Scientist: The target is nucleoside triphosphate pyrophosphatase from Actinomycetes, possibly a single domain of it.

Target sequence: MTRLVLGSASPGRLKVLRDAGIEPLVIASHVDEDVVIAALGPDAVPSDVVCVLAAAKAAQVATTLTGTQRIVAADCVVVACDSMLYIEGRLLGKPASIDEAREQWRSMAGRAGQLYTGHGVIRLQDNKTVYRAAETAITTVYFGTPSASDLEAYLASGESLRVAGGFTLDGLGGWFIDGVQGNPSNVIGLSLPLLRSLVQRCGLSVAALWAGNAGGPAHKQQ

Starting minibinder sequence: MIERLKKRLKKLLGLFGPEDRALMVFHMVNTSDIDTLREDLKFYIDDEKILDEIVKEAEEVWEEEQ

Folding the sequences together gives this model.
Amino acid sequence: MTRLVLGSASPGRLKVLRDAGIEPLVIASHVDEDVVIAALGPDAVPSDVVCVLAAAKAAQVATTLTGTQRIVAADCVVVACDSMLYIEGRLLGKPASIDEAREQWRSMAGRAGQLYTGHGVIRLQDNKTVYRAAETAITTVYFGTPSASDLEAYLASGESLRVAGGFTLDGLGGWFIDGVQGNPSNVIGLSLPLLRSLVQRCGLSVAALWAGNAGGPAHKQQ
Amino acid sequence: MIERLKKRLKKLLGLFGPEDRALMVFHMVNTSDIDTLREDLKFYIDDEKILDEIVKEAEEVWEEEQ
């Protein structure tokens, strides 16, 4: 039974998987982003940035598993992600402060942006990598224009500091999203259809992942 | 070390697209074990002679950075 390992501490990514019937093993990843950026060079496009960051995160988690979690590394699939908002020619991660989040919302309000999420997948069998791939999913987000008082109340919540682009689709920020074009799970945390495609390429099915990773809230009555 | 790796391996890395190049350099920086590096790079490099040359050049950069 193949375990799904989520290489992310993101509440949104965990939520997407749990709502889809997957209780993943969470192993937070940490990658020196400066190494990745220096390796990519100054001409990297947004999809390359998030894709390579996601692949590097998956590789780090796979190394941790083969070194310290050999029972898991016997049969697992590692999924790691990196998300950034591309809007007005800028690639935006998590805001570092409330002031930065306010500035990001000034550029977002009333506009459309593209949420880029890189997906890195590594399958481990018998403590060895047998498959790796990385791919980027893109979803367009249409931002509303919150009033000044609504925006300040939203910023005071602190939610914007925990998410790429300073907004949520499925949380407090949902009041200020006019719509999306493309896959909405990609905005919340990760693209379920892209993940399905990637795991199918390494010989896994959604049904196999449900069988091996049941135990989320929907399964607690067992 | 990244700039030295990129300079030393410019010709060989030029055979690969930008994502693969970045990931190969990432692996070279984040491992100091020749066998581990070789196993990681096999997923990008089919040609054993190119793989051997890249691993050899990476090892030489590691030794120079000591």

Colleague: Every structure here, and every verdict on binding, is computed rather than measured.

Scientist: A22, in the binder's second helix, rests against target A39, L40 and V52. Suppose someone swaps in A22F. Would that be an upgrade for binding?

Colleague: No, a predicted downgrade. The variant cannot be placed reliably on the target, so its contacts are unknown. Alanine probably fills a tight space with little room for an aromatic ring.

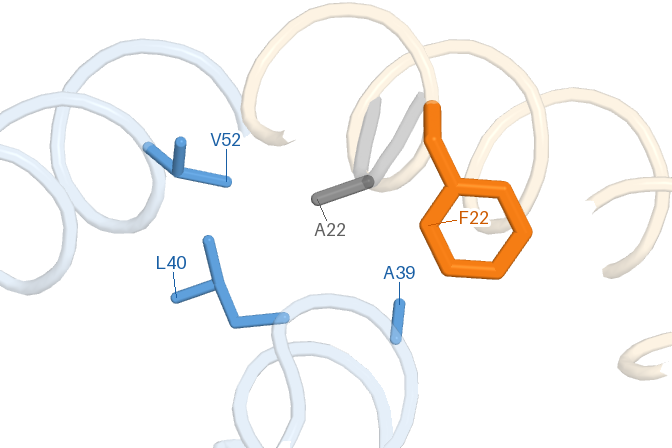
A22F is overlaid on the earlier design's pose, with the old side chain gray, the new one orange, and target A39, L40 and V52 blue. Only one of the repeated predictions is pictured each time, with dashes for its possible hydrogen bonds; the text counts only contacts that most of the models share.

Scientist: Binder E19, in helix 2, lies against target D48, C51 and V52, putting like charges close together. Y44, in helix 3, grazes target R132. What is your best estimate for E19W with Y44E?

Colleague: The pair weakens binding, by this estimate. No dependable bound arrangement emerges, so contacts cannot explain the loss or assign it to either change.

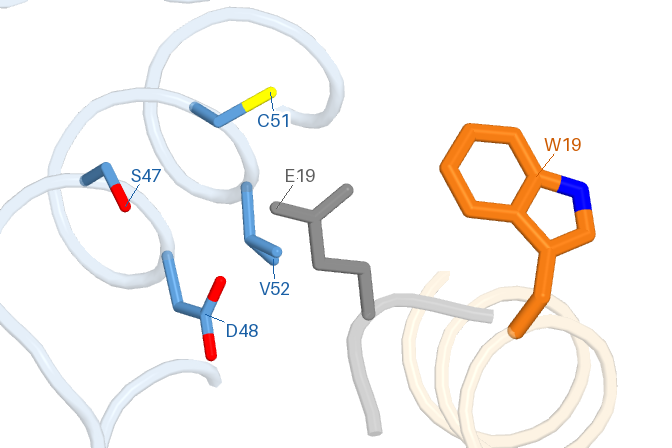
E19W is overlaid on the earlier pose beside target D48, C51 and V52.

Scientist: V25, in binder helix 2, touches target A39. Is V25L an improvement or a regression?

Colleague: A predicted improvement, and it becomes the best design so far. Leucine still meets A39, while binder I2 shifts from target V35 to A39. The longer nonpolar side chain may cover that small alanine more snugly.

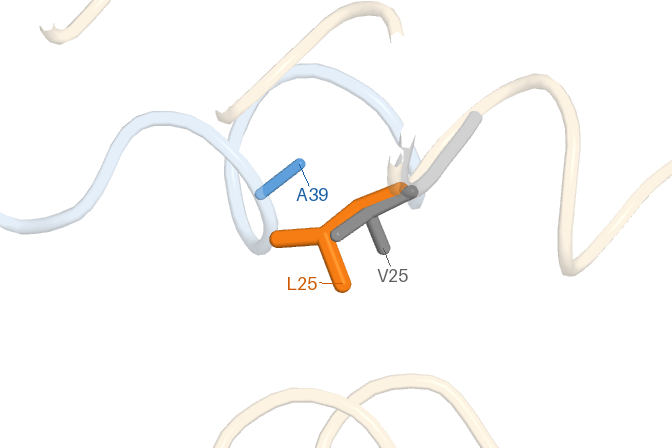
V25L is shown beside target A39.

Scientist: On the same helix, binder L23 sits against target V52 and A55. Would adding L23M be an upgrade?

Colleague: Yes, a computed upgrade, and it is carried forward with V25L. Methionine keeps those partners and also reaches target A56. Its flexible, unbranched chain probably follows this nonpolar face of the target helix better than leucine can.

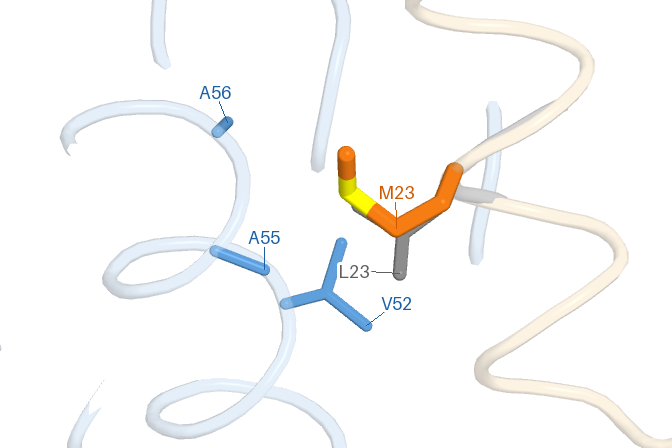
L23M is shown with target V52, A55 and A56.

Scientist: F43, in binder helix 3, leans on T129 and R132 in a target strand. Do you expect F43T to strengthen, weaken or preserve binding?

Colleague: It is expected to preserve it, and the best design so far keeps F43. Threonine touches the same residues and hydrogen bonds to R132 through both backbone and side chain. R132 gains a salt bridge to binder D20, but loses its bridge to D40 and its hydrogen bonds to H27 and Y44. The gains and losses may cancel.

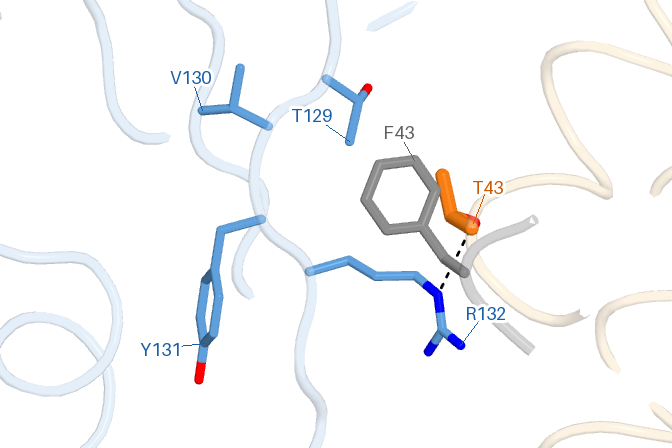
F43T is shown along target residues T129 to R132.

Scientist: Binder I2, in helix 1, contacts target A38 and A39, and binder Y44 now hydrogen bonds to target R132. Is I2S with Y44F an improvement or a regression?

Colleague: A large predicted regression. Serine makes no lasting contact, and phenylalanine touches R132 without the hydroxyl needed for that bond. Binder K6 picks up target A39, while binder V29 leaves target V35. Lost nonpolar contact and the lost hydrogen bond could both matter, and this variant cannot separate them.

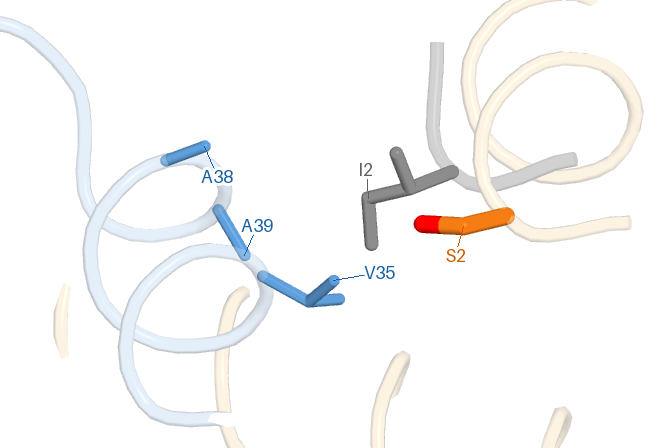
I2S is shown near target V35, A38 and A39.

Scientist: F26, in binder helix 2, nestles among target V31, V36 and A56. Suppose it becomes F26Y. Is that an upgrade?

Colleague: No, more of a wash in the predictions, so F26 stays. Tyrosine holds V36 and A56 but loses the loop residue V31. The ring they share probably does most of the work, with no evident benefit from the hydroxyl.

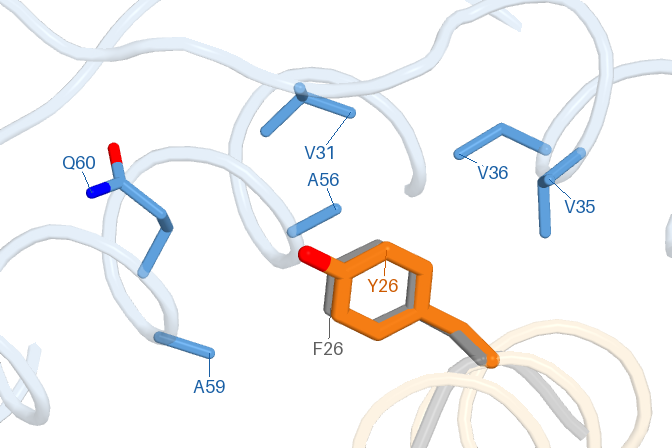
F26Y is shown among target residues including V31, V36 and A56.

Scientist: Back to binder Y44 and its hydrogen bond with target R132. What is your estimate for Y44E alone?

Colleague: It weakens binding, by this estimate. Glutamate forms a salt bridge with R132, but binder D40 trades its own bridge for a backbone hydrogen bond. Binder K6 also gains contact with target A39. The new charge pair seems merely to replace an existing one, at the cost of the aromatic ring.

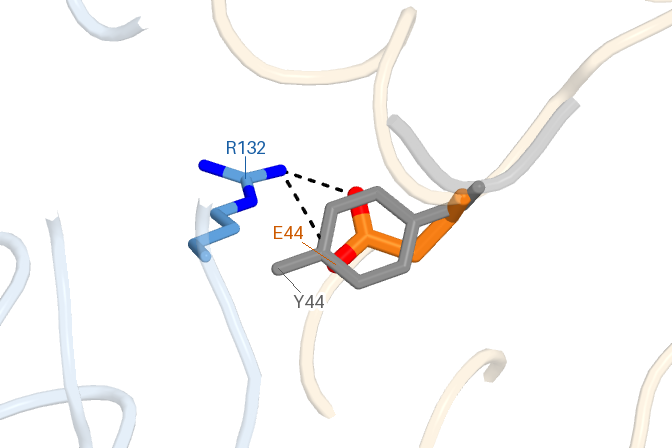
Y44E is shown beside target R132.

Scientist: In binder helix 2, P18 brushes target L40 and D48, and A22 fits against target A39, L40 and V52. Is P18D with A22H an improvement or a regression?

Colleague: A large computed regression, with no trustworthy placement on the target. Histidine may crowd the alanine's space, and aspartate may be repelled by D48, but neither effect is isolated.

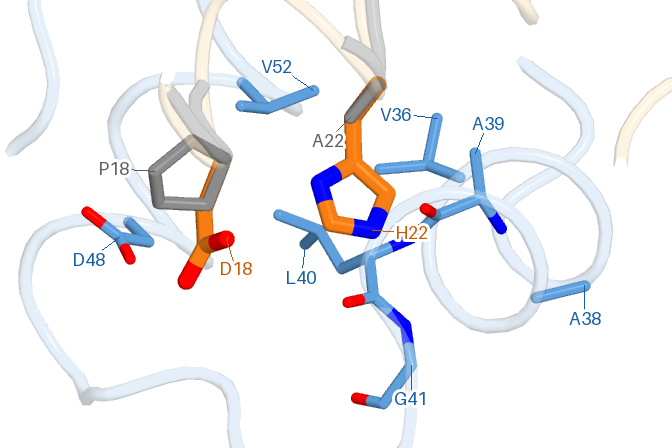
A22H and P18D are overlaid on the earlier pose near target A39, L40, D48 and V52.

Scientist: Binder E19 still touches target C51, V52 and the similarly charged D48. Would E19P be an upgrade?

Colleague: No, a steep predicted downgrade, and the bound arrangement is uncertain. Proline removes the charge, but it also restricts the backbone and lacks an amide hydrogen. That might distort the early part of helix 2 where it meets the target.

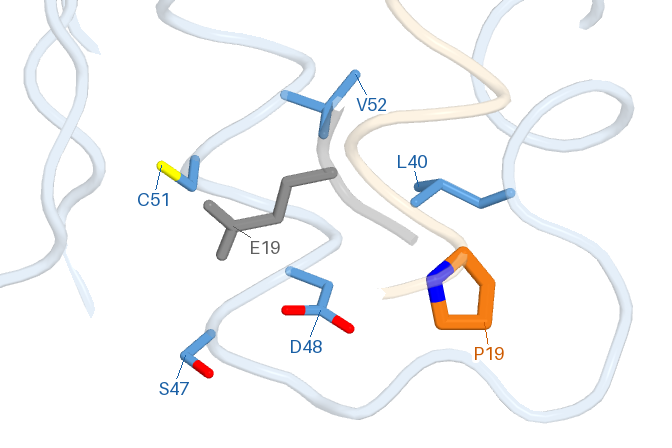
E19P is overlaid on the earlier pose beside target D48, C51 and V52.

Scientist: Take binder A22 again, against target A39, L40 and V52. Would you estimate that A22T strengthens, weakens or preserves binding?

Colleague: It greatly weakens it, by this estimate. Threonine keeps those neighbours and adds a hydrogen bond to the L40 backbone, yet binder M23 loses target V52. Together with A22F, this suggests that even modest extra bulk disturbs how the helix sits.

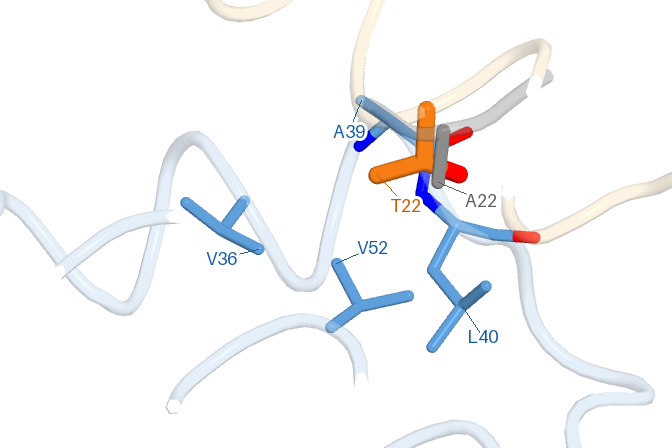
A22T is shown with target V36, A39, L40 and V52.

Scientist: H27, in binder helix 2, hydrogen bonds to target R132, while binder F43 lies on target T129 and R132. Is H27I with F43E an improvement or a regression?

Colleague: A large regression in the predictions. Isoleucine finds no stable partner, glutamate only skims R132, and binder D40 loses its salt bridge there. The hold on this strand appears to loosen, though the pair alone cannot show which change is responsible.

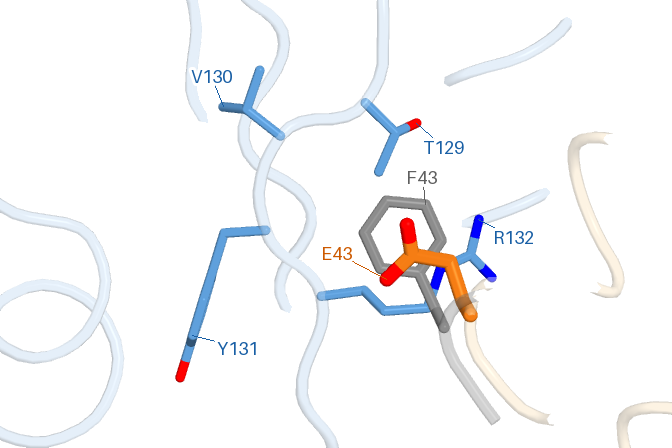
F43E, from the variant that also carries H27I, is shown along target T129 to R132.

Scientist: Binder M23 spans target V52, A55 and A56. Suppose someone puts in M23W. Would that be an upgrade?

Colleague: No, a major computed downgrade, without a reliable bound structure to inspect. A broad, rigid indole is probably too bulky for a space that methionine can bend into.

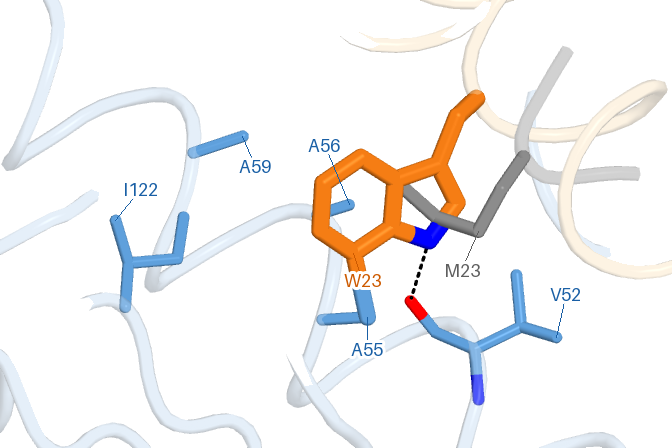
M23W is shown with target V52, A55, A56, A59 and I122.

Scientist: Binder L25 covers target A39. What is your best estimate for L25G?

Colleague: Predicted binding is much weaker, and the binder has no clear position on the target. Glycine removes the side chain that covers A39 and tends to destabilize helices, so both packing and shape may suffer.

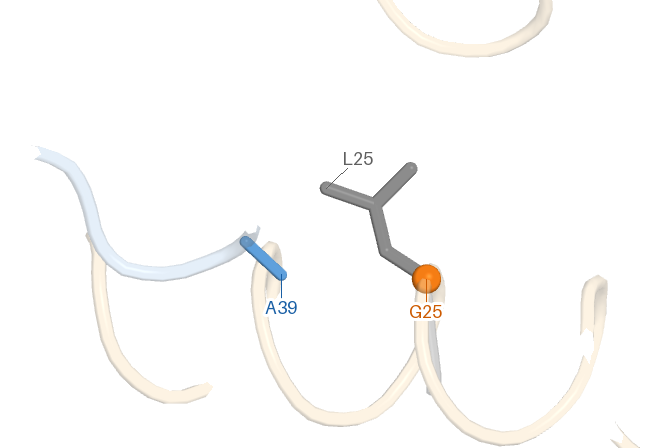
L25G is shown beside target A39.

Scientist: With binder F43 resting on target T129 and R132, is F43E by itself an improvement or a regression?

Colleague: A large predicted regression, so this change does harm even without H27I. Glutamate touches R132 but loses T129, while binder H27 and D40 lose their hydrogen bond and salt bridge to R132. Since threonine is tolerated here, the likelier problem is a poorly placed charge rather than the missing ring.

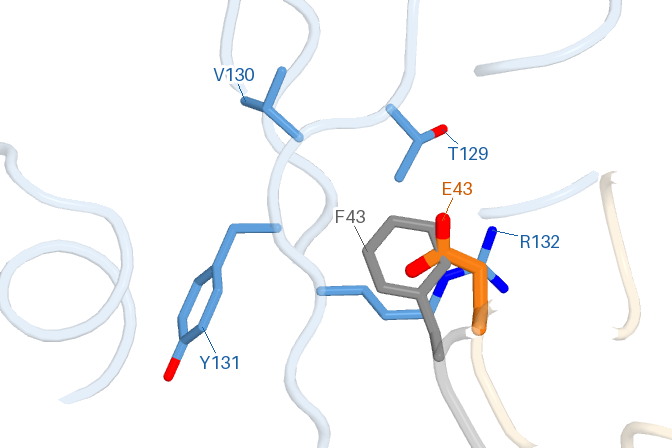
F43E is shown along target T129, V130, Y131 and R132.

Scientist: Binder I2 sits against target A38 and A39. Would swapping in I2V be an upgrade?

Colleague: No, it is modelled as a wash, and I2 stays. Valine keeps both alanines and also touches target V35. A slightly smaller branched, nonpolar side chain seems to serve equally well.

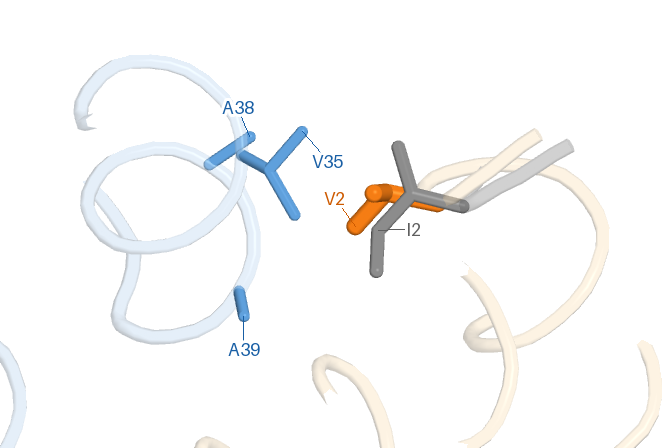
I2V is shown near target V35, A38 and A39.

Scientist: Binder E19 meets target D48, C51 and V52, and binder F43 meets target T129 and R132. Do you expect E19V with F43T to strengthen, weaken or preserve binding?

Colleague: The pair strengthens it, by this estimate, and both changes join the best design so far. Valine keeps the same neighbours without placing a negative charge beside D48. Threonine retains its packing and again hydrogen bonds to R132, which bridges to binder D20 and gives up its polar links to H27, D40 and Y44. F43T alone is neutral, so relief of repulsion by E19V is the likely source, although the changes could cooperate.

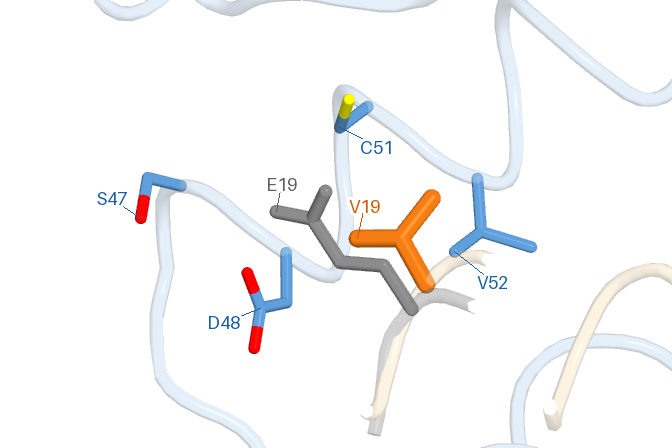
E19V is shown with target S47, D48, C51 and V52.

Scientist: In that design, binder M23 still contacts target V52, A55 and A56. Is M23I an improvement or a regression?

Colleague: A large computed regression. Isoleucine keeps V52 and A55 but misses A56, as leucine does. Its shorter reach and its branch near the backbone probably fit this surface poorly.

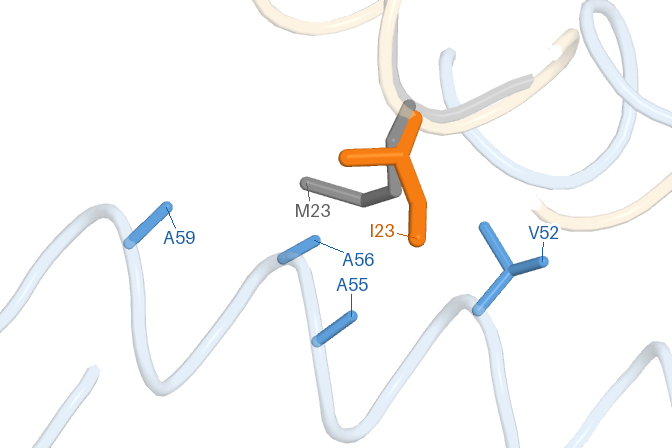
M23I is shown with target V52, A55, A56 and A59.

Scientist: Which design comes out best overall?

Colleague: The one carrying E19V, L23M, V25L and F43T. It is predicted to bind far better than the start, with a confidently modelled interface.

Final sequence: MIERLKKRLKKLLGLFGPVDRAMMLFHMVNTSDIDTLREDLKTYIDDEKILDEIVKEAEEVWEEEQ

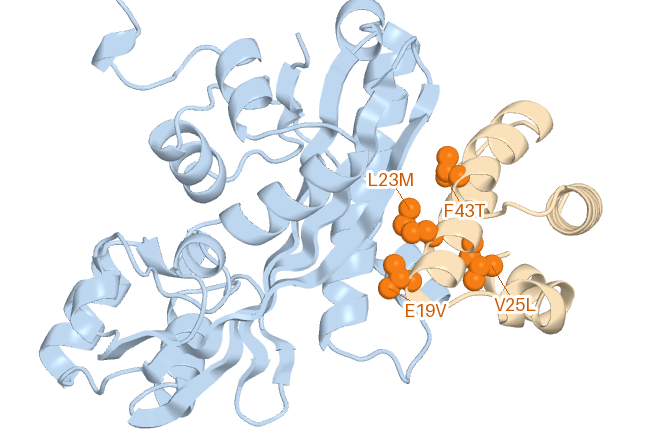
The whole final complex is shown with the target pale blue, the binder pale orange, and side chains that differ from the start as orange spheres.

Scientist: So what does this target want from a binder?

Colleague: The predictions favor a closely fitted, nonpolar face on binder helix 2. That means uncharged valine at 19 beside target D48, tiny alanine at 22 against target A39, L40 and V52, and flexible methionine at 23 reaching target A56. Leucine at 25 covers target A39, and an aromatic ring at 26 meets target V36 and A56. In helix 1, isoleucine or valine suits position 2.

At the target strand, they favor phenylalanine or threonine at binder position 43, with tyrosine kept at 44 and a salt bridge from binder D20 or D40 to target R132. They disfavor proline at 19, extra bulk at 22, isoleucine or tryptophan at 23, glycine at 25, and glutamate at 43 or 44. A new hydrogen bond or salt bridge brings no assured gain in predicted binding when it displaces contacts already there.